The target is a SnoaL-like domain-containing protein, possibly a single domain of it. Its binding site spans one face of a helix, neighboring strands and the surrounding loops.

Target sequence: MQEEEAQAAIDTFLSAFNASADAYVTELLAQALTPDVLFWGPLGRSEGVAAVERFVLDMRRHPAGPGTMARVSAVDAPGEWARYRWGYTAPGDGLSLSGTDVVHLRDGRIDQMIVFAGDLTDAR

Starting 93-residue minibinder: SPVDEEIVRKILEVIARSEQVDDRALEEVAPLFDSLLELYRAFRALLAWYRANKGRLSPREQERIIAMLVLIWAYLQQSPDFSAEEAERRLAQ

A model of the two together, with the target as the first chain:
């Protein structure tokens, strides 16, 4: 039950990157995220769904994009936390990036998200 | 151009010494340039270099350069004084 709620919120969030028009991004993020979401994205920490929307729109409008976002792993959701891997790929010479997100769920929506882009380095 | 080649070399050095290409790596890149216009020039130069060289890069190397392209673009877009259209016009002169 908790894993299904986590997966639904996660997949709704990821679908905002793939929305057929920018106009749908706001509604998808409002469904997936709490208004007060804490987002540790590639540019560091930000607060609120509006900051996440700006990041999503920036990615959709990237000169080397847009890419297609896909969840490429199962969702691993112990309790109120979940993790998953994603891929973001534009055709040809465009963007190709992958990573891992860790999210916290509150009432079926994401209220905290940390993005770890790329692979980790090997242990020393 | 020689200027663009030096720009790319500086950014690639930051990427190479970074354990992860994240906001900390961006904090090393952004101060190398005196203005948002020069940072946008740097973005263009890195993107052009990536397109010309991606076939010689491993998937990991490609991802690290793409991460930097994402970071620079997002930094420029969040800056209220930046316009890509205006920057392109100025660089065409």
């Amino acid at each position: 039950m908790q894993e299904e709620e986590a997966q639904a919120a996660i997949d709704t969030f990821l679908s905002a990157f793939n929305a057929s028009a920018d106009a749908y991004v706001t509604e998808l993020l409002a469904q997936a995220l709490t208004p007060d979401v804490l987002f540790w994205g590639p540019l560091g920490r930000s607060e609120g769904v509006a900051a996440v929307e700006r990041f999503v729109l920036d990615m959709r409008r990237h000169p080397a994009g847009p890419g297609t976002m896909a969840r490429v792993s199962a969702v691993d959701a112990p309790g109120e936390w979940a993790r998953y891997r994603w891929g973001y790929t534009a055709p040809g010479d465009g963007l190709s990036l992958s990573g891992t997100d860790v999210v916290h769920l509150r009432d079926g929506r994401i209220d905290q998200m940390i993005v770890f882009a790329g692979d980790l380095t090997d242990a020393r | 151009s020689p200027v663009d080649e030096e720009i790319v070399r500086k950014i690639l050095e930051v990427i190479a010494r970074s354990e992860q290409v994240d906001d900390r790596a961006l904090e090393e890149v952004a101060p190398l340039f005196d203005s948002l216009l020069e940072l946008y020039r740097a973005f263009r130069a890195l993107l052009a270099w990536y397109r010309a060289n991606k076939g010689r890069l491993s998937p990991r190397e490609q991802e690290r350069i793409i991460a930097m392209l994402v970071l620079i673009w997002a930094y420029l877009q969040q800056s209220p004084d930046f316009s890509a259209e205006e920057a392109e016009r100025r660089l065409a002169q």

All structures and binding effects described here are computed predictions, and none has been measured. Every mutation is in the binder and is judged against the best design so far.

## Variant 1

Binder Leu69, in helix 4, hydrogen-bonds through its backbone to target His62. What does p.Leu69Ala do?

Computed binding goes down sharply, and no reliable docked arrangement emerges. Alanine has the same backbone groups, so the leucine side chain probably matters, perhaps by supporting local packing. Leucine stays.

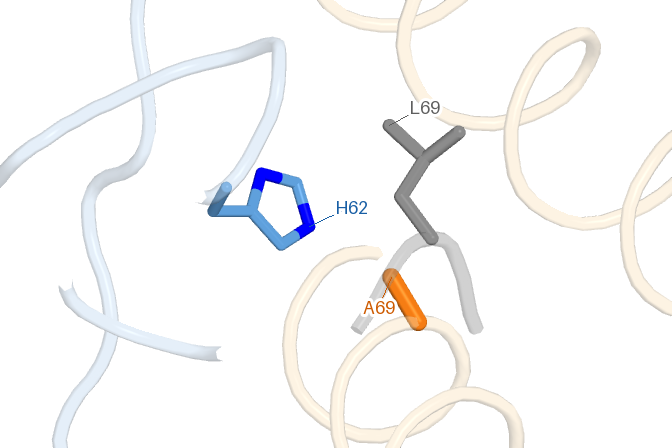
The p.Leu69Ala site and target His62, with the old side chain gray, the new one orange and target residues blue. These views use one predicted model apiece and draw its polar contacts as dashes; only those that persist from model to model count as bonds in the text.

## Variant 2

Binder Ala67, also in helix 4, just grazes target Leu97. How does p.Ala67Ile fare?

The calculation strongly favors it, and it is carried forward. Isoleucine rests against target Leu97 and Ala117, probably filling hydrophobic space that alanine leaves empty. Elsewhere, hydrogen bonds form to target Asp119 and Thr121, while those to Ser98 disappear.

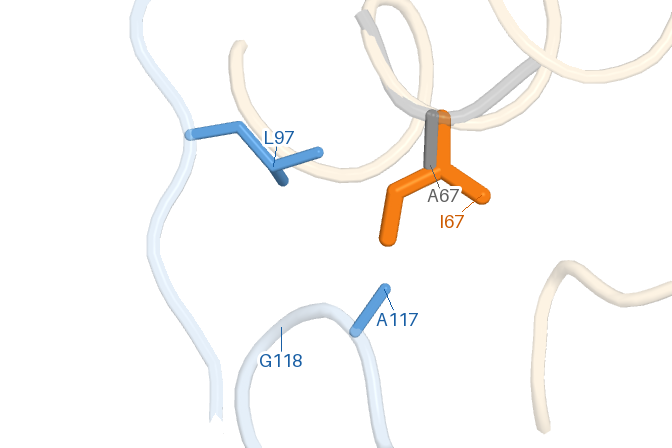
Mutation p.Ala67Ile beside target Leu97, Ala117 and Gly118.

## Variant 3

In helix 3, binder Tyr50 lightly touches target Asp93. What follows from p.Tyr50Glu?

It is predicted to be very harmful, so tyrosine stays. The binder can no longer be placed with confidence. Repulsion between the new carboxylate and target Asp93 is a plausible cause, as is the loss of aromatic packing.

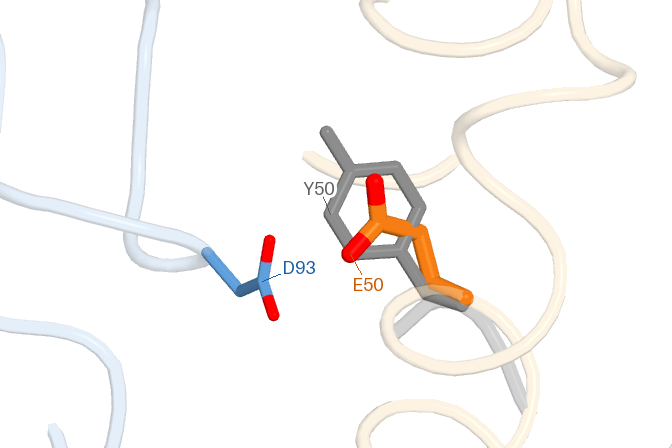
Mutation p.Tyr50Glu, overlaid on the earlier design's pose, with target Asp93.

## Variant 4

Binder Arg60, in helix 4, hydrogen-bonds to target Thr121 and the backbone of Asp119. Does p.Arg60Lys matter?

Computed binding hardly moves, and arginine is kept. Lysine makes neither bond and only brushes target Leu120 and Asp122, suggesting that these bonds contribute little.

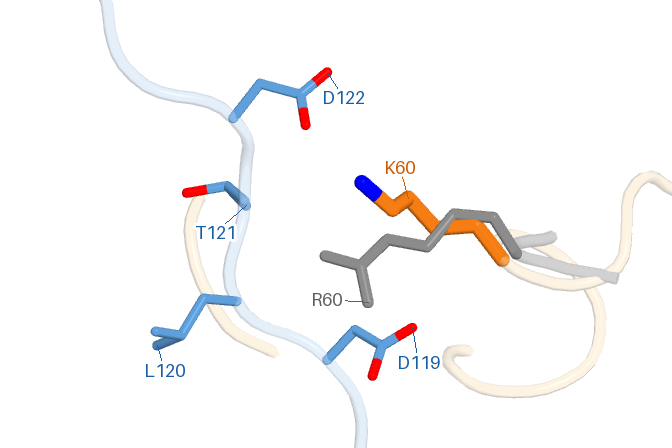
Mutation p.Arg60Lys with target Asp119 through Asp122.

## Variant 5

From a binder loop, Gln20 hydrogen-bonds to target Thr121. What is the effect of p.Gln20Arg?

It is predicted to be harmless but brings no gain, and is set aside. Arginine finds no lasting partner on the target. The glutamine's bond appears dispensable, perhaps because water can replace it.

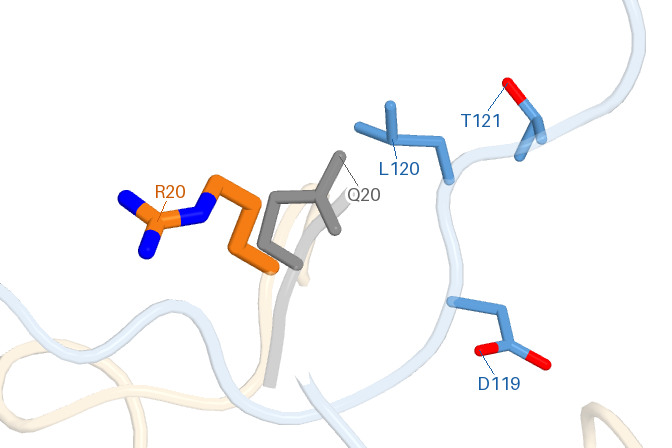
Mutation p.Gln20Arg with target Asp119, Leu120 and Thr121.

## Variant 6

Binder Gln77, in helix 4, lies against Asp58 in the target helix. What happens with p.Gln77Asn, one methylene shorter?

Computed binding goes up, and the mutation is adopted. Asparagine only skims target Arg54 and Asp58, so its own contacts do not explain the gain. It may let the binder settle differently: binder Glu63 now reaches target Leu97 and the Ser98 backbone.

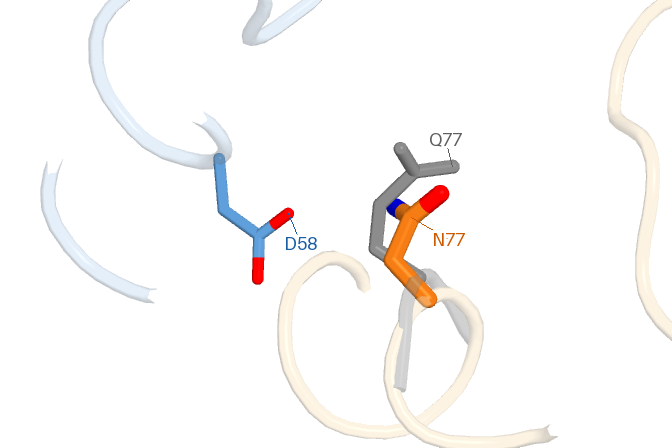
Mutation p.Gln77Asn beside target Asp58.

## Variant 7

Binder Leu47, in helix 3, makes only glancing contact with target Pro63 and Ala64. How is p.Leu47Glu received?

The calculation strongly disfavors it, and it is dropped. Glutamate makes the same faint contacts, while salt bridging to target Asp93 shifts from binder Arg51 to Lys54. A charge beside this nonpolar patch may lose hydration without gaining a partner.

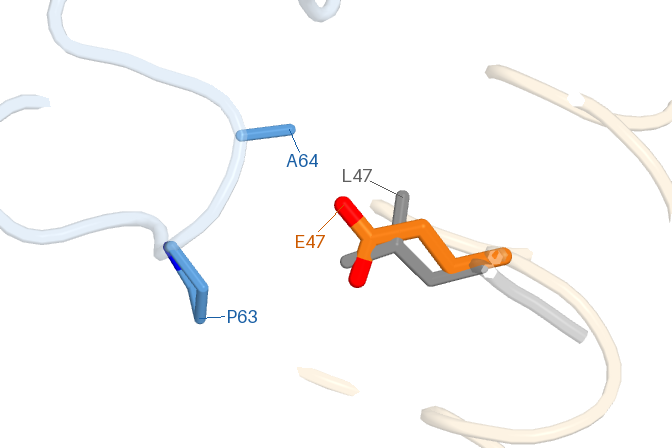
Mutation p.Leu47Glu with target Pro63 and Ala64.

## Variant 8

Binder Leu69 still has its backbone hydrogen bond to target His62. What about p.Leu69Val?

Computed binding is about level, so leucine remains. Valine preserves the bond and, unlike alanine, probably supplies enough hydrophobic bulk. The salt bridge from binder Arg51 to target Asp93 is lost here too, so that loss alone is unlikely to explain the previous variant.

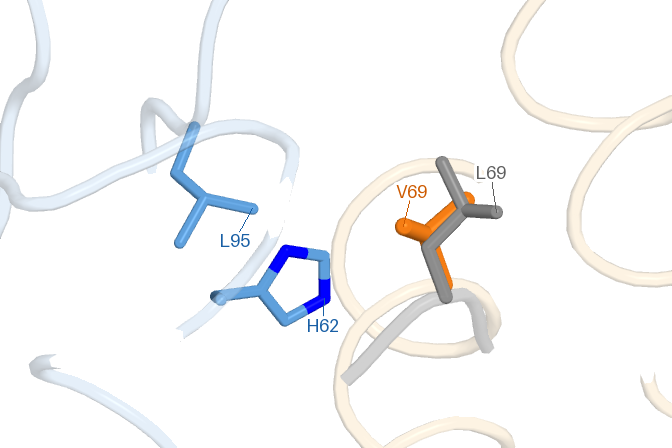
Mutation p.Leu69Val with target His62 and Leu95.

## Variant 9

Binder Leu47 sits at the fringe of target Pro63 and Ala64. What does a positive charge, p.Leu47Lys, do there?

Computed binding goes down steeply, and leucine stays. Lysine's contacts are similarly faint and offer no explanation. Since both charges fare badly, the position probably needs nonpolar character, possibly for the binder's own fold.

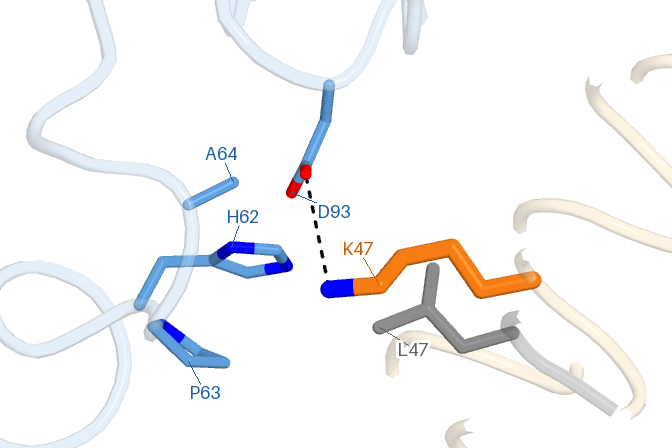
Mutation p.Leu47Lys with target His62, Pro63, Ala64 and Asp93.

## Variant 10

Binder Arg51, in helix 3, leans on target Asp93 and forms a salt bridge with it. What comes of p.Arg51Asn?

The mutation is predicted to be very harmful and is discarded. No dependable bound structure is found. Short, neutral asparagine presumably lacks both the reach and the charge to engage this acidic loop.

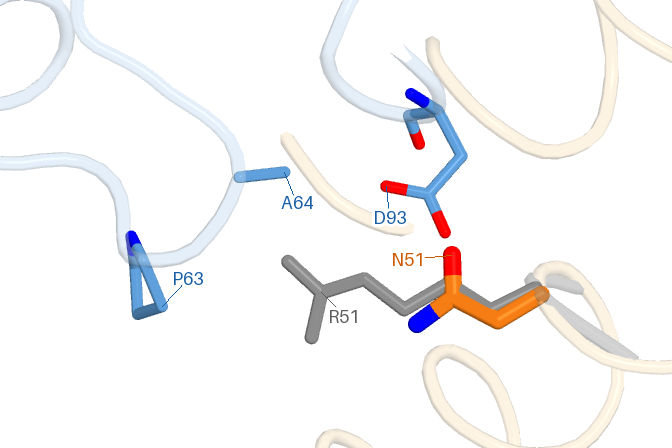
Mutation p.Arg51Asn, overlaid on the earlier design's pose, with target Pro63, Ala64 and Asp93.

## Variant 11

With the backbone of binder Leu69 bonded to target His62, how does p.Leu69Arg compare?

It is heavily disfavored by the calculation and is not kept. The bond disappears, arginine merely brushes target His62, Ala64 and Leu95, and binder Arg51 loses its hold on target Asp93. Together with alanine and valine, this suggests a need for a medium-sized hydrophobic residue.

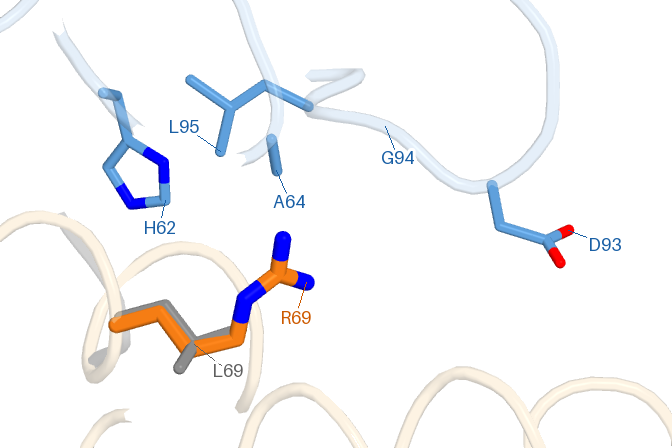
Mutation p.Leu69Arg with target His62, Ala64 and Asp93 through Leu95.

## Variant 12

Binder Leu71, in helix 4, rests on target Pro42. What does p.Leu71Ala change?

Computed binding stays much the same, and leucine is retained. Alanine scarcely reaches target Leu43, while binder Leu47 and Arg51 gain contacts with target Pro63. Either the lost packing is minor or these adjustments offset it.

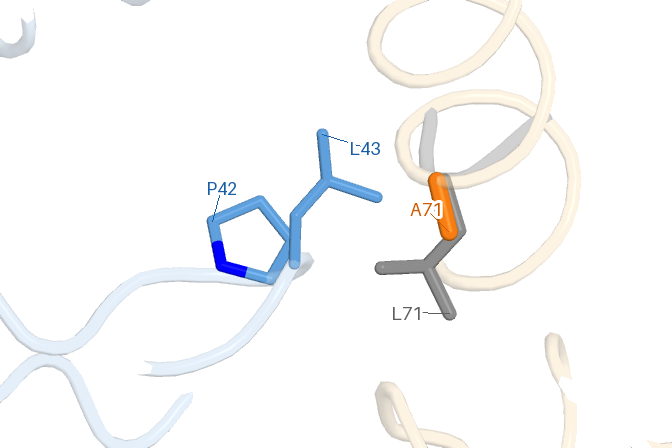
Mutation p.Leu71Ala with target Pro42 and Leu43.

## Variant 13

Binder Ile66, in helix 4, packs against target Leu95 and Leu97. How does p.Ile66Ser turn out?

It is predicted to be helpful and joins the best design so far. Serine still touches both leucines, adds target Ser96 and hydrogen-bonds to its backbone. A small hydroxyl probably suits this strand's available backbone. Binder Tyr50 also gains a backbone partner in target Gly94, while bonds to target Thr121 are lost.

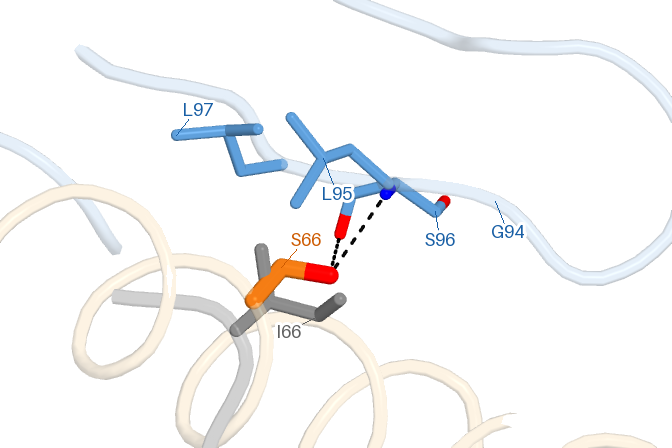
Mutation p.Ile66Ser with target Gly94 through Leu97.

## Variant 14

Binder Glu63, in helix 4, touches target Leu97 and Gly118, hydrogen-bonds to Ser98, and lies near the like-charged Asp119. What results from p.Glu63Asn?

The calculation shows no real preference, so glutamate stays. Asparagine keeps the contact with target Leu97 and the bonds to Ser98. Removing the charge brings no gain, which suggests that the repulsion is mild.

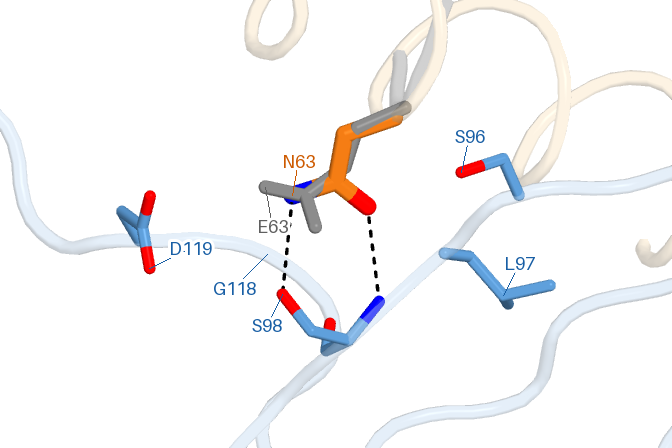
Mutation p.Glu63Asn with target Leu97, Ser98, Gly118 and Asp119.

## Variant 15

Binder Phe43, in helix 3, lies against target His62 and Pro63. How does p.Phe43Met perform?

It is predicted to be harmless, with no advantage, and is not adopted. Methionine retains only the contact with target Pro63, which binder Arg44 now also touches. A flexible nonpolar chain can apparently stand in for the ring.

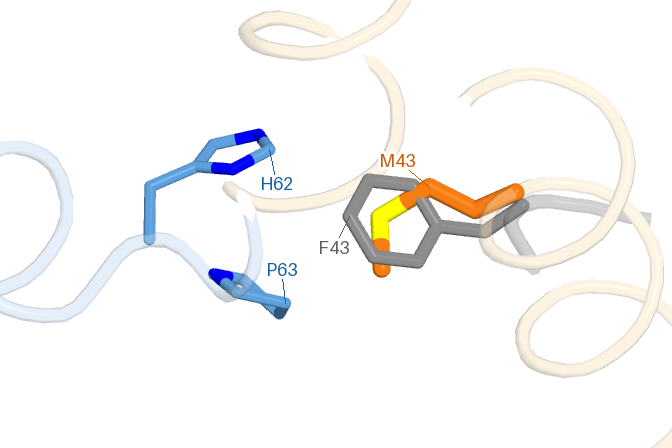
Mutation p.Phe43Met with target His62 and Pro63.

## Variant 16

In helix 2, binder Leu26 only just reaches target Leu43. Does p.Leu26Met make a difference?

Computed binding is essentially unchanged, and leucine stays. Methionine does pack against target Leu43, as does binder Leu71, so extra contact here seems to be worth little.

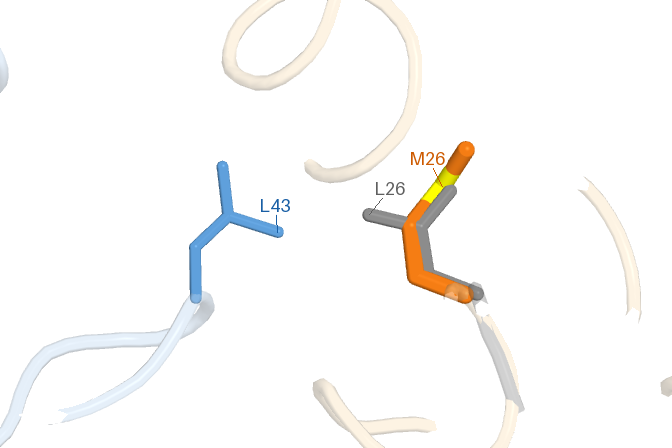
Mutation p.Leu26Met beside target Leu43.

## Variant 17

Binder Arg60 by now only grazes target Thr121. What does p.Arg60Thr do?

The calculation is indifferent, and arginine remains. Threonine has no stable contact with the target. Like the lysine variant, it suggests that this position carries little of the interface.

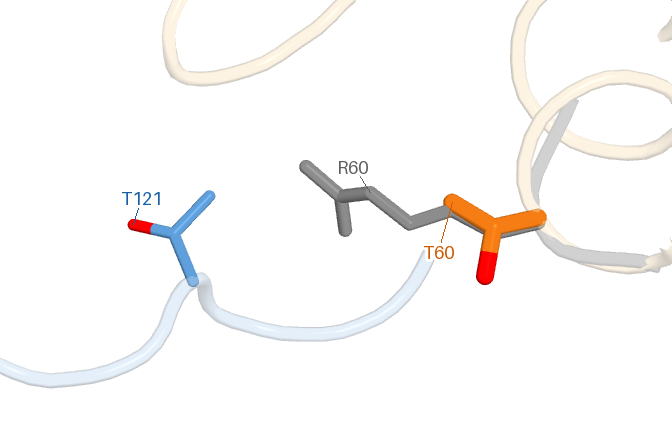
Mutation p.Arg60Thr with target Thr121.

## Variant 18

Binder Glu63 still contacts target Leu97, Ser98 and Gly118, close to Asp119. What if p.Glu63Asp shortens it and keeps the charge?

Computed binding holds steady, and glutamate is kept. Aspartate touches target Leu97 and bonds to both the backbone and side chain of Ser98. All three residues tried here make these contacts, which may explain their equivalence.

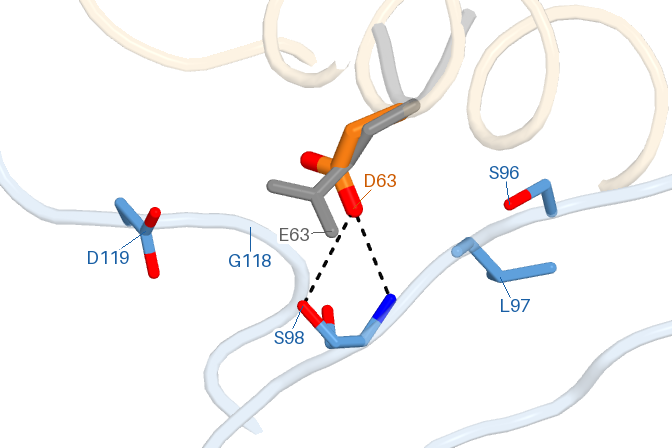
Mutation p.Glu63Asp with target Leu97, Ser98, Gly118 and Asp119.

## What the predictions favor

The best design overall carries p.Ile66Ser + p.Ala67Ile + p.Gln77Asn. Its computed binding is far above that of the start, and its interface is predicted with confidence.

Final sequence: SPVDEEIVRKILEVIARSEQVDDRALEEVAPLFDSLLELYRAFRALLAWYRANKGRLSPREQERISIMLVLIWAYLNQSPDFSAEEAERRLAQ

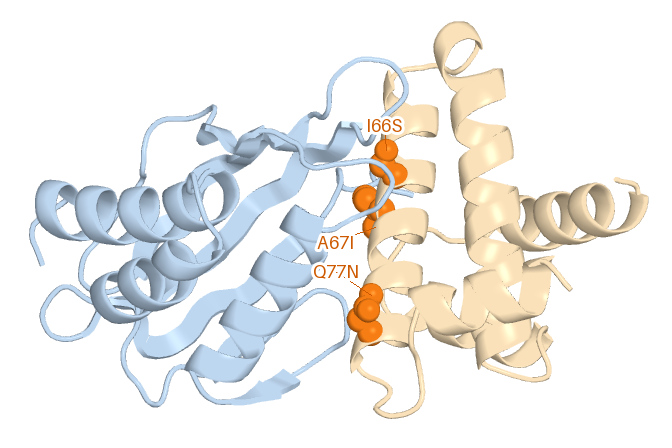
The final complex, with the target pale blue, the binder pale orange and side chains that differ from the start as orange spheres.

Along binder helix 4, the predictions favor a bulky hydrophobic residue at 67 against target Leu97 and Ala117, a small hydrogen-bonding residue at 66, leucine or valine at 69, and a short amide at 77. Binder Val70 contacts target Phe55, Met59, Leu95 and Leu97, and binder Trp73 contacts target Asp58, His62 and Pro63. Both look central, though neither is varied.

On binder helix 3, they favor nonpolar Leu47 beside target Pro63 and Ala64, with aromatic Tyr50 and long, positive Arg51 facing the target's Asp93 loop.

Binder positions 20, 26, 43, 60, 63 and 71 tolerate the substitutions tried. The changes to avoid, according to the predictions, are either charge at 47, glutamate at 50, asparagine at 51, and alanine or arginine at 69.